# Minibinder mutants against a Streptomyces zinc finger protein

An arginine on a loop marks this site on the DNA-binding phage zinc finger domain-containing protein from Streptomyces. The site also includes several prolines and acidic side chains, and a 94-residue minibinder meets it with its first and third helices. All structures and binding effects here are computed, not measured, and may be mistaken.

Target sequence: MTSRAYRRQPELEHACAWCHAQADEPCTTLRRPRPTSHPGRVEVWVVASTDCPACHAPAGTPCAIPDSVGRMVPGADPDRVQAAHTAHAEALEAASRDIPGGRP

Starting binder: SENRRRQRRLLRQLKQKYREAWFIYRERRRLGISERDIRRFIRIVKRLIREVKRLIREAQRQAAEHGPGPYDEDAVEPQEWYIDKIENLLKFLQ

Folding the sequences together gives this model.
């Protein structure tokens, strides 16, 4: 697998608690591969990789999110999710510029 | 195709409403967001959720009757995930 293909879905570094896919395996629905990962798997990657711009939790520390009974549980603020995707897109673009034979 | 585009549009709308609900939850006291504006937001979001739930039921009914069909079954789990998150936050806004 090329580094570019591997980095397009950065959340695949993590297992999925929803469908139990292992690292580097795609998420599944009804035992069929999904084109996109479960949102919870993406959330794990966001927390692991990205500081929160809203609550300032550092990478590795989850945001606190309310559950259905009012308990605060680990999660990721939507602004943090967007920041993670933006940073990832920038990293992919930077990697593209370093490819030999690319345009100066 | 048309069904997949509609499902993707609705998922984008759910994601956007989740961001807005989270912003209101976080900032309502600091920014003085009025009860009237919050009630209006809740009505809009509940209408969206009803539309999405209706489509999930239709997609599931068609899959049961005809096997895997024109609806994207992969869209249901993310839609349910966002609906759950949004409904949790709406409880705090009401």
């Amino acid at each position: 697998m090329t580094s570019r293909a591997y980095r397009r879905q950065p959340e695949l570094e993590h297992a999925c608690a929803w469908c139990h896919a292992q690292a580097d395996e795609p998420c599944t629905t009804l035992r069929r591969p999904r084109p996109t990962s479960h949102p919870g798997r993406v959330e794990v990657w966001v927390v692991a990789s990205t500081d929160c711009p809203a609550c300032h939790a550092p990478a590795g520390t989850p945001c606190a999110i309310p559950d259905s009974v009012g308990r605060m549980v680990p999660g990721a603020d939507p602004d943090r999710v967007q920041a993670a995707h933006t940073a990832h897109a920038e990293a992919l673009e930077a990697a593209s510029r370093d490819i030999p034979g690319g345009r100066p | 195709s048309e069904n997949r585009r509609r499902q993707r549009r609705l998922l984008r709308q759910l994601k956007q409403k989740y961001r807005e609900a989270w912003f209101i939850y976080r900032e309502r006291r600091r920014l003085g967001i009025s009860e009237r504006d919050i009630r209006r937001f809740i009505r809009i979001v509940k209408r969206l959720i009803r539309e999405v739930k209706r489509l999930i039921r239709e997609a599931q009914r068609q899959a049961a009757e005809h096997g895997p069909g024109p609806y994207d079954e992969d869209a249901v789990e993310p839609q349910e995930w966002y609906i759950d998150k949004i409904e949790n936050l709406l409880k705090f806004l009401q």

Every mutation is in the binder, and each mutant is built on and compared with the best design so far.

## Isoleucine in place of Glu80

Glu80, on helix 3, has no steady contact with the target. With isoleucine there, the binder is predicted to bind more tightly, and the mutation is kept. Ile80 rests against target Trp18, probably a better partner for a hydrocarbon than for a carboxylate. Binder Arg19 also gains a salt bridge to target Asp79.

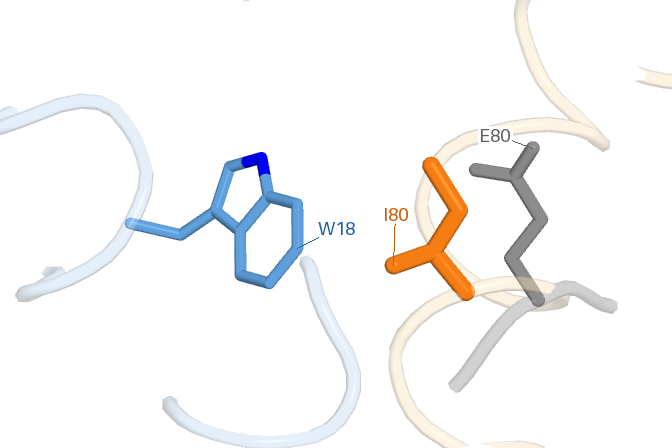
Isoleucine (new, orange) in place of Glu80 (old, gray), with Trp18 of the target (blue). Dashes in these pictures mark polar contacts in a single prediction; some don't hold up in repeat predictions, and the text doesn't count them.

## Leucine in place of Lys17

Leucine replaces Lys17, a helix 1 residue with no lasting target contact. Computed binding goes down, so lysine stays. Leucine finds no partner either. Binder Trp81 loses touch with target Trp18, but nothing at the mutated position explains the result.

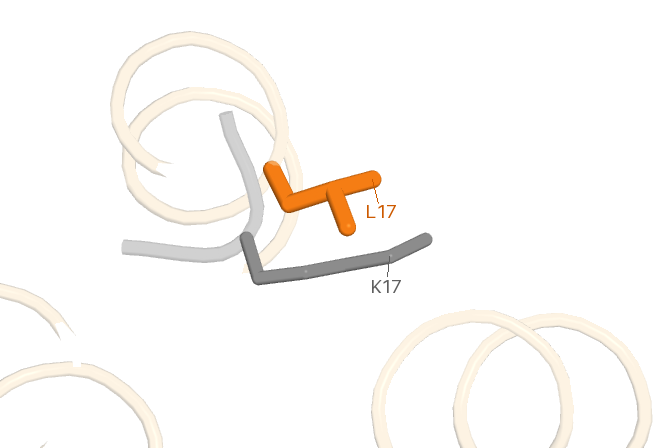
Leucine in place of Lys17, with no target residue near enough to draw.

## Serine in place of Lys85

Binder Lys85 forms a salt bridge with target Glu43. A serine here makes the design far less likely to bind, by the model, and is dropped. The mutant cannot be placed reliably on the target. Losing the charge pair is a plausible cause, as is serine's low helix propensity.

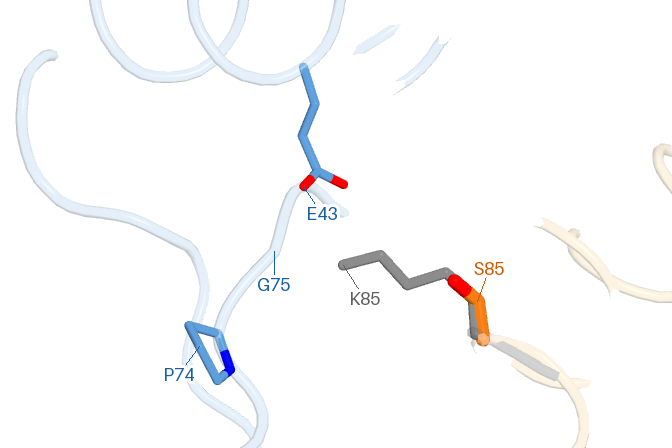
Serine in place of Lys85, laid onto the earlier design's pose, with target Glu43, Pro74 and Gly75.

## Asparagine in place of Lys91

Lys91, late in helix 3, holds no target residue steadily. The asparagine mutant is superior by the score and becomes the best design so far. Asn91 has no steady partner either, so the benefit may be indirect: binder Tyr25 now packs against target Pro66.

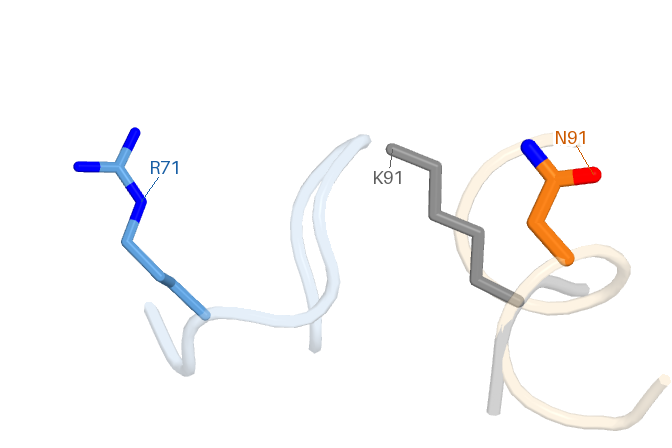
Asparagine in place of Lys91, with target Arg71.

## Arginine in place of Glu73, methionine in place of Leu89

Binder Glu73 lies against target Leu30, and binder Leu89 against target Ile65 and Pro66. With arginine and methionine in their places, predicted binding weakens and neither is kept. Arg73 only grazes the target, while Met89 retains Pro66 but loses Ile65. Either a positive charge near target Arg34 or looser hydrophobic packing could be responsible.

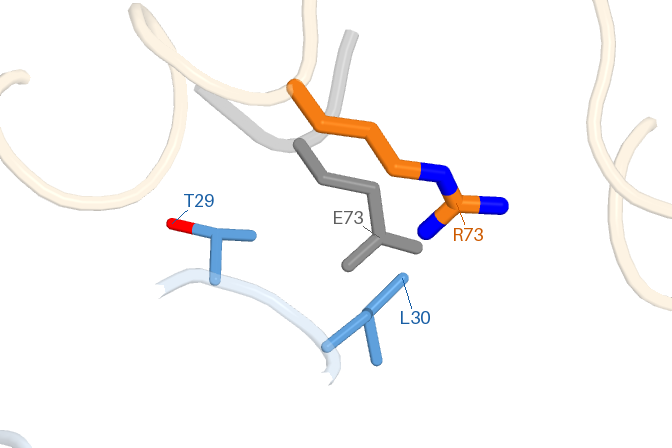
Arginine in place of Glu73, with target Thr29 and Leu30.

## Proline in place of Glu73

Here proline replaces Glu73, the neighbor of target Leu30. Computed binding is about unchanged, and the mutation is not adopted. Pro73 just brushes target Thr29 and Leu30. Binder Asn88 gains a hydrogen bond to the backbone of target Ser68, perhaps offsetting the salt bridge that binder Asp74 loses with target Arg34.

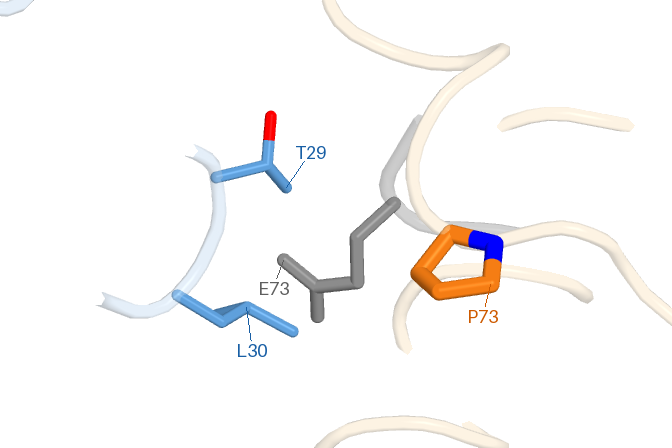
Proline in place of Glu73, with target Thr29 and Leu30.

## Isoleucine in place of Tyr18, lysine in place of Trp22

Binder Tyr18 covers target Ile65 and Pro78. Binder Trp22 spreads over target Cys63, Ile65 and Gly75 through Pro78, hydrogen bonding to Asp77. With isoleucine and lysine replacing them, computed binding falls steeply and the pair is discarded. No dependable bound arrangement emerges. The rings probably supply a broad packing surface that the replacements lack, though their shares cannot be separated.

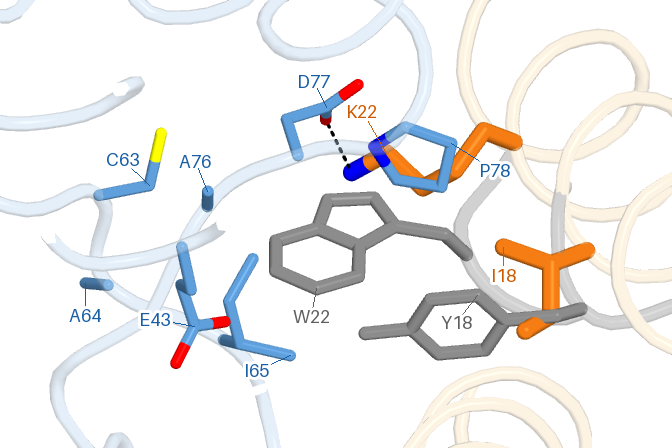
Lysine in place of Trp22 and isoleucine in place of Tyr18, with target residues including Cys63, Ile65, Asp77 and Pro78.

## Leucine in place of Lys17, alongside Asn91

Leucine again replaces Lys17, which still lacks a steady partner, now in the design carrying Asn91. The two are roughly level by the score, and lysine remains. Leu17 does not engage the target, and the contacts leave unexplained why the same mutation costs something in the earlier design.

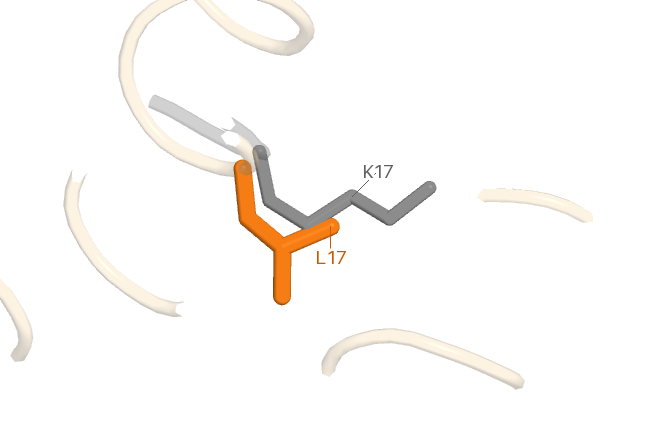
Leucine in place of Lys17, with no target residue within drawing range.

## Proline in place of Glu73, aspartate in place of Pro78

Binder Glu73 touches target Leu30, and the binder's own Pro78 touches target Pro39. The mutant with proline and aspartate, respectively, is more likely to bind, by the model, and both are carried forward. Asp78 keeps the Pro39 contact and adds a salt bridge to target Arg34, while Pro73 settles against target Thr29 and Leu30. Binder Asp74 trades its polar bonds with Arg34 for a hydrogen bond to Thr29. Since Pro73 alone is neutral, the gain probably comes from Asp78, by itself or with the proline.

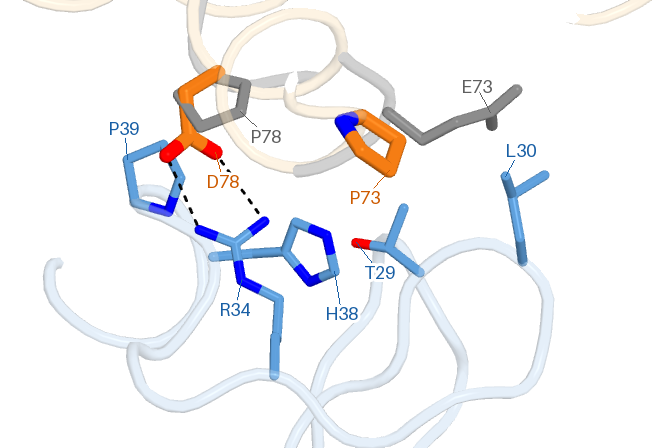
Proline in place of Glu73 and aspartate in place of Pro78, with target Thr29, Leu30, Arg34, His38 and Pro39.

## Alanine in place of Phe92

Alanine replaces binder Phe92, which leans on target Pro66. Predicted binding hardly moves, and phenylalanine is retained. Ala92 still reaches Pro66, suggesting that this contact does not need a large ring.

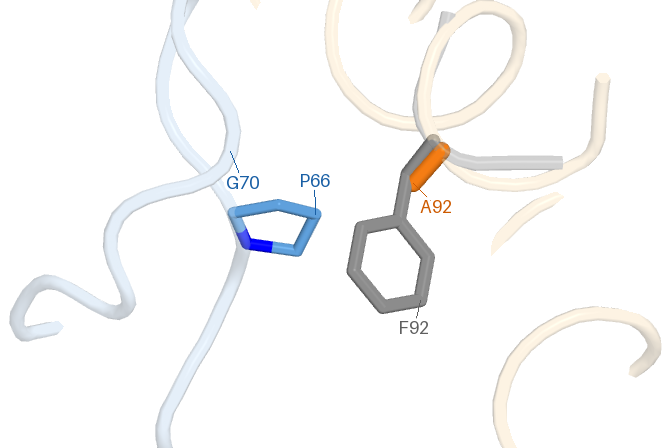
Alanine in place of Phe92, with target Pro66 and Gly70.

## Glutamate in place of Asp74, threonine in place of Asn88

Binder Asp74 hydrogen bonds to target Thr29 and lies against Arg34; binder Asn88 meets target Asp67 and Ser68. The glutamate and threonine mutant is inferior by the score and is set aside. Glu74 touches the same partners without the hydrogen bond, and Thr88 has no steady contact. Either loss could account for the decline.

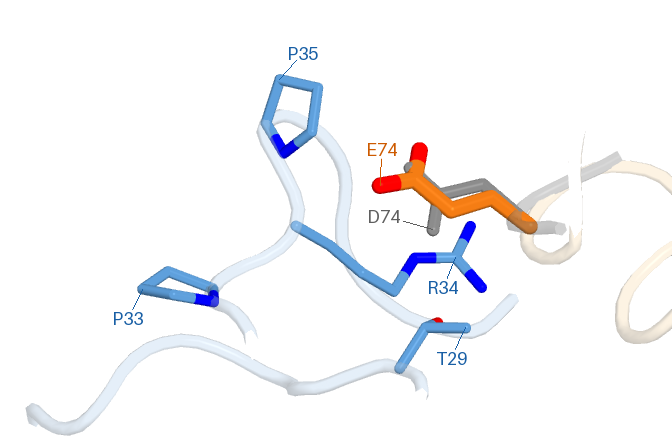
Glutamate in place of Asp74, with target Thr29, Pro33, Arg34 and Pro35.

## Lysine in place of Arg19, valine in place of Leu89

Binder Arg19 pairs with target Asp79 and touches target Pro78, while binder Leu89 spans target Ile65 and Pro66. With lysine and valine, the design is predicted to bind more weakly and is not kept. Lys19 loses the salt bridge, and Val89 reaches only Pro66. Both replacements are shorter, so lost reach at either position is a reasonable explanation.

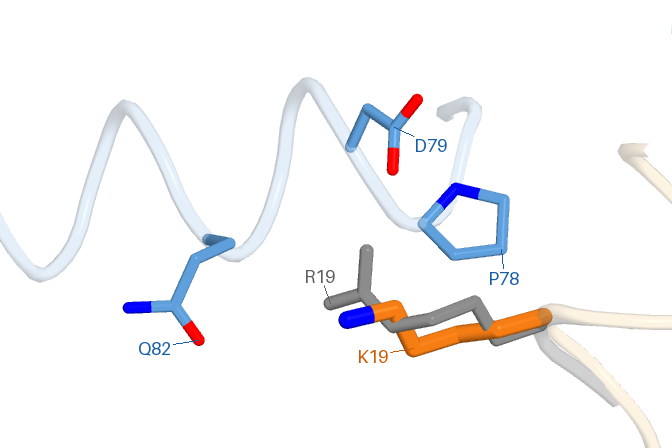
Lysine in place of Arg19, with target Pro78, Asp79 and Gln82.

## Lysine in place of Glu77, leucine in place of Phe92

Binder Glu77 hydrogen bonds to target Thr29 and His38 and forms a salt bridge with Arg34; binder Phe92 sits on target Pro66. Substituting lysine and leucine sends computed binding far down, and both are dropped. Leu92 keeps Pro66, but Lys77 merely skims target Trp18 and His38. Because position 92 tolerates even alanine, the charge reversal beside Arg34 is the likelier cause.

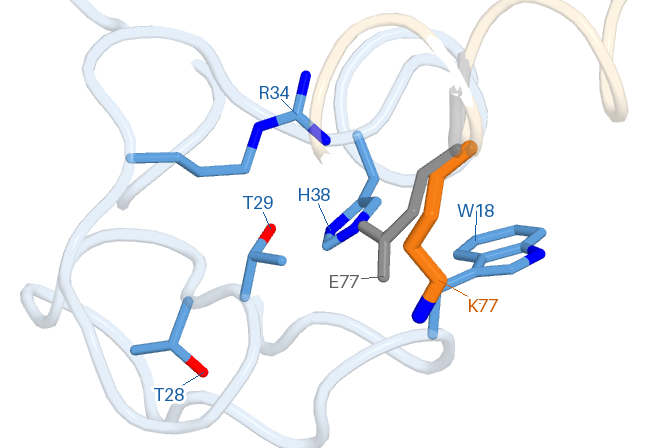
Lysine in place of Glu77, with target Trp18, Thr28, Thr29, Arg34 and His38.

## Lysine in place of both Arg26 and Glu77

Binder Arg26 bridges to target Asp77 and Asp79 and touches Ala54, while binder Glu77 holds target Thr29, Arg34 and His38. With lysine at both positions, the mutant is far inferior by the score and is discarded. Lys26 preserves the salt bridges, whereas Lys77 only rests against His38. This again points to the loss of the glutamate's polar network.

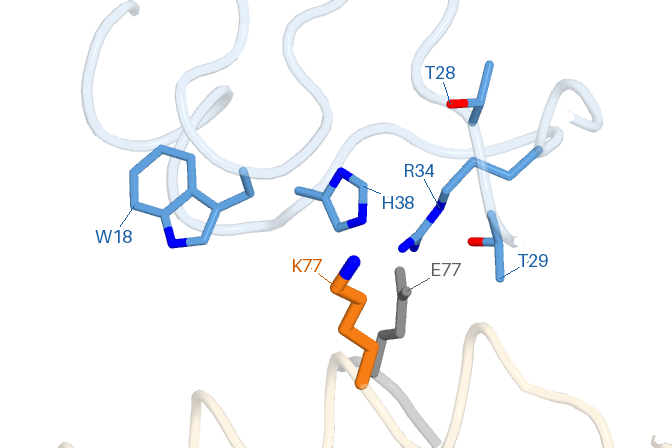
Lysine in place of Glu77, among target Trp18, Thr28, Thr29, Arg34 and His38.

## Glutamate in place of Arg19, isoleucine in place of Asp74

Glutamate replaces Arg19, the salt-bridge partner of target Asp79, and isoleucine replaces Asp74, which hydrogen bonds to target Thr29. By the model, binding becomes less likely, so neither is adopted. Glu19 still touches target Pro78, and Ile74 touches target Thr29 and Arg34, but the polar bonds are gone. Their loss, or repulsion between Glu19 and Asp79, may explain the drop.

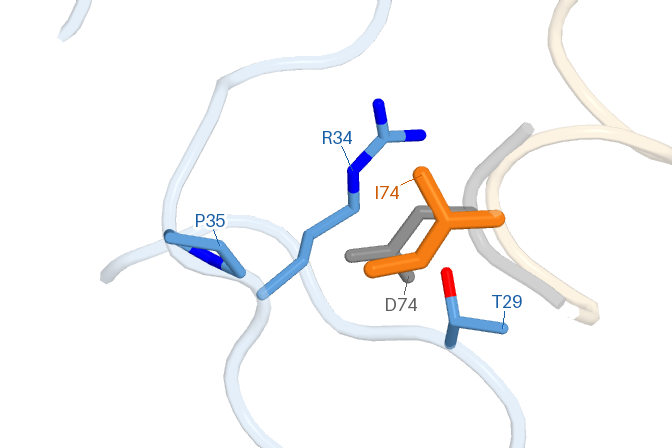
Isoleucine in place of Asp74, with target Thr29, Arg34 and Pro35.

## Alanine in place of Asp78, glutamine in place of Phe92

Binder Asp78 pairs with target Arg34 and contacts Pro39; binder Phe92 contacts target Pro66. The alanine and glutamine mutant is predicted to bind much more weakly and is rejected. Ala78 has no salt bridge and scarcely reaches Pro39. Gln92 keeps Pro66 and adds hydrogen bonds to the backbone of target Asp67 and Ser68, so the missing aspartate is the stronger suspect.

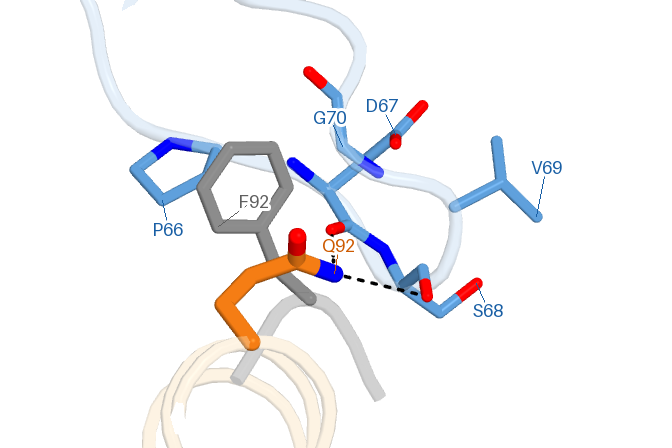
Glutamine in place of Phe92, with target Pro66 through Gly70.

## Lysine in place of Arg19, alanine in place of Phe92

Lysine replaces Arg19, which meets target Pro78 and Asp79, and alanine replaces Phe92, which meets target Pro66. Computed binding stays about level, and the best design so far stands. Both new residues keep their proline contacts, although the Asp79 salt bridge disappears. That bridge thus seems dispensable, which implicates valine in the earlier Lys19 and Val89 mutant.

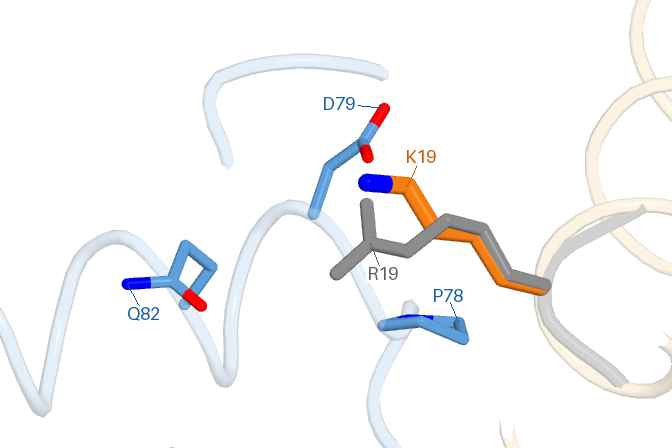
Lysine in place of Arg19, beside target Pro78, Asp79 and Gln82.

## Asparagine in place of Asp78, alanine in place of Leu89

Binder Asp78 engages target Arg34 and Pro39, and binder Leu89 covers target Ile65 and Pro66. With asparagine and alanine, computed binding goes down and the pair is not kept. Neutral Asn78 offers Arg34 a hydrogen bond instead of a salt bridge, and Ala89 loses steady contact. Either or both may contribute.

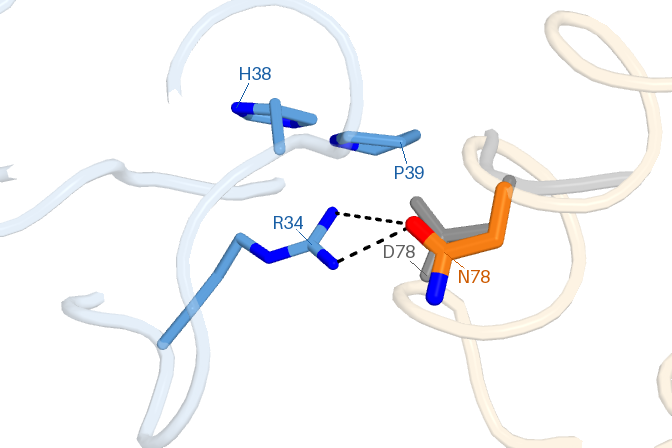
Asparagine in place of Asp78, with target Arg34, His38 and Pro39.

## The best design and what this target wants

The best design overall carries Pro73, Asp78, Ile80 and Asn91. It is predicted to bind far more tightly than the start, with a confidently modelled interface.

Final binder: SENRRRQRRLLRQLKQKYREAWFIYRERRRLGISERDIRRFIRIVKRLIREVKRLIREAQRQAAEHGPGPYDPDAVEDQIWYIDKIENLLNFLQ

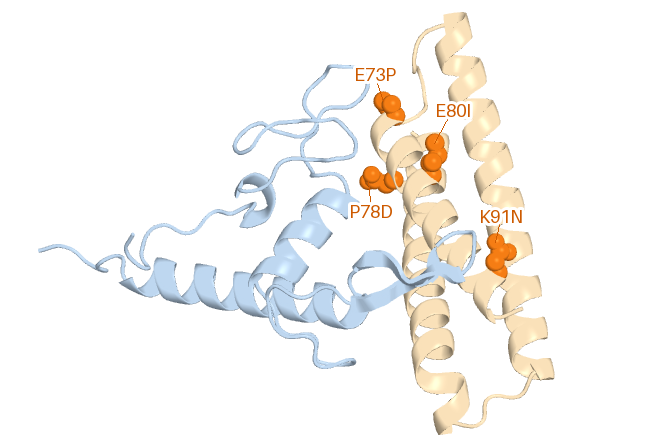
The whole final complex, with the target pale blue, the binder pale orange and the side chains that differ from the start as orange spheres.

On binder helix 3, the predictions favor acidic side chains around target Arg34: glutamate at 77, which also bonds to target Thr29 and His38, and aspartate at 78. Aspartate at 74 may help through Thr29. Leucine at 89 appears to have the right shape for target Ile65 and Pro66. Lysine at 85 is strongly preferred to serine, and isoleucine at 80 and asparagine at 91 are also favored, although none of these holds a steady contact in the final complex. Binder Trp81 and Tyr82 cover target Pro39 but are untested.

On helix 1, the predictions favor keeping the aromatic pair Tyr18 and Trp22 over target Ile65 and Pro78, while binder Arg26 supplies a positive charge for target Asp77 and Asp79. Binder position 19 accepts lysine, and position 92 accepts alanine.

The changes to avoid, by the model, are a positive charge facing target Arg34, loss of the acids around it, removal of the aromatic pair, serine at 85 and a smaller side chain at 89. Most of these lessons rest on paired mutations, so the blame on any single position remains an inference.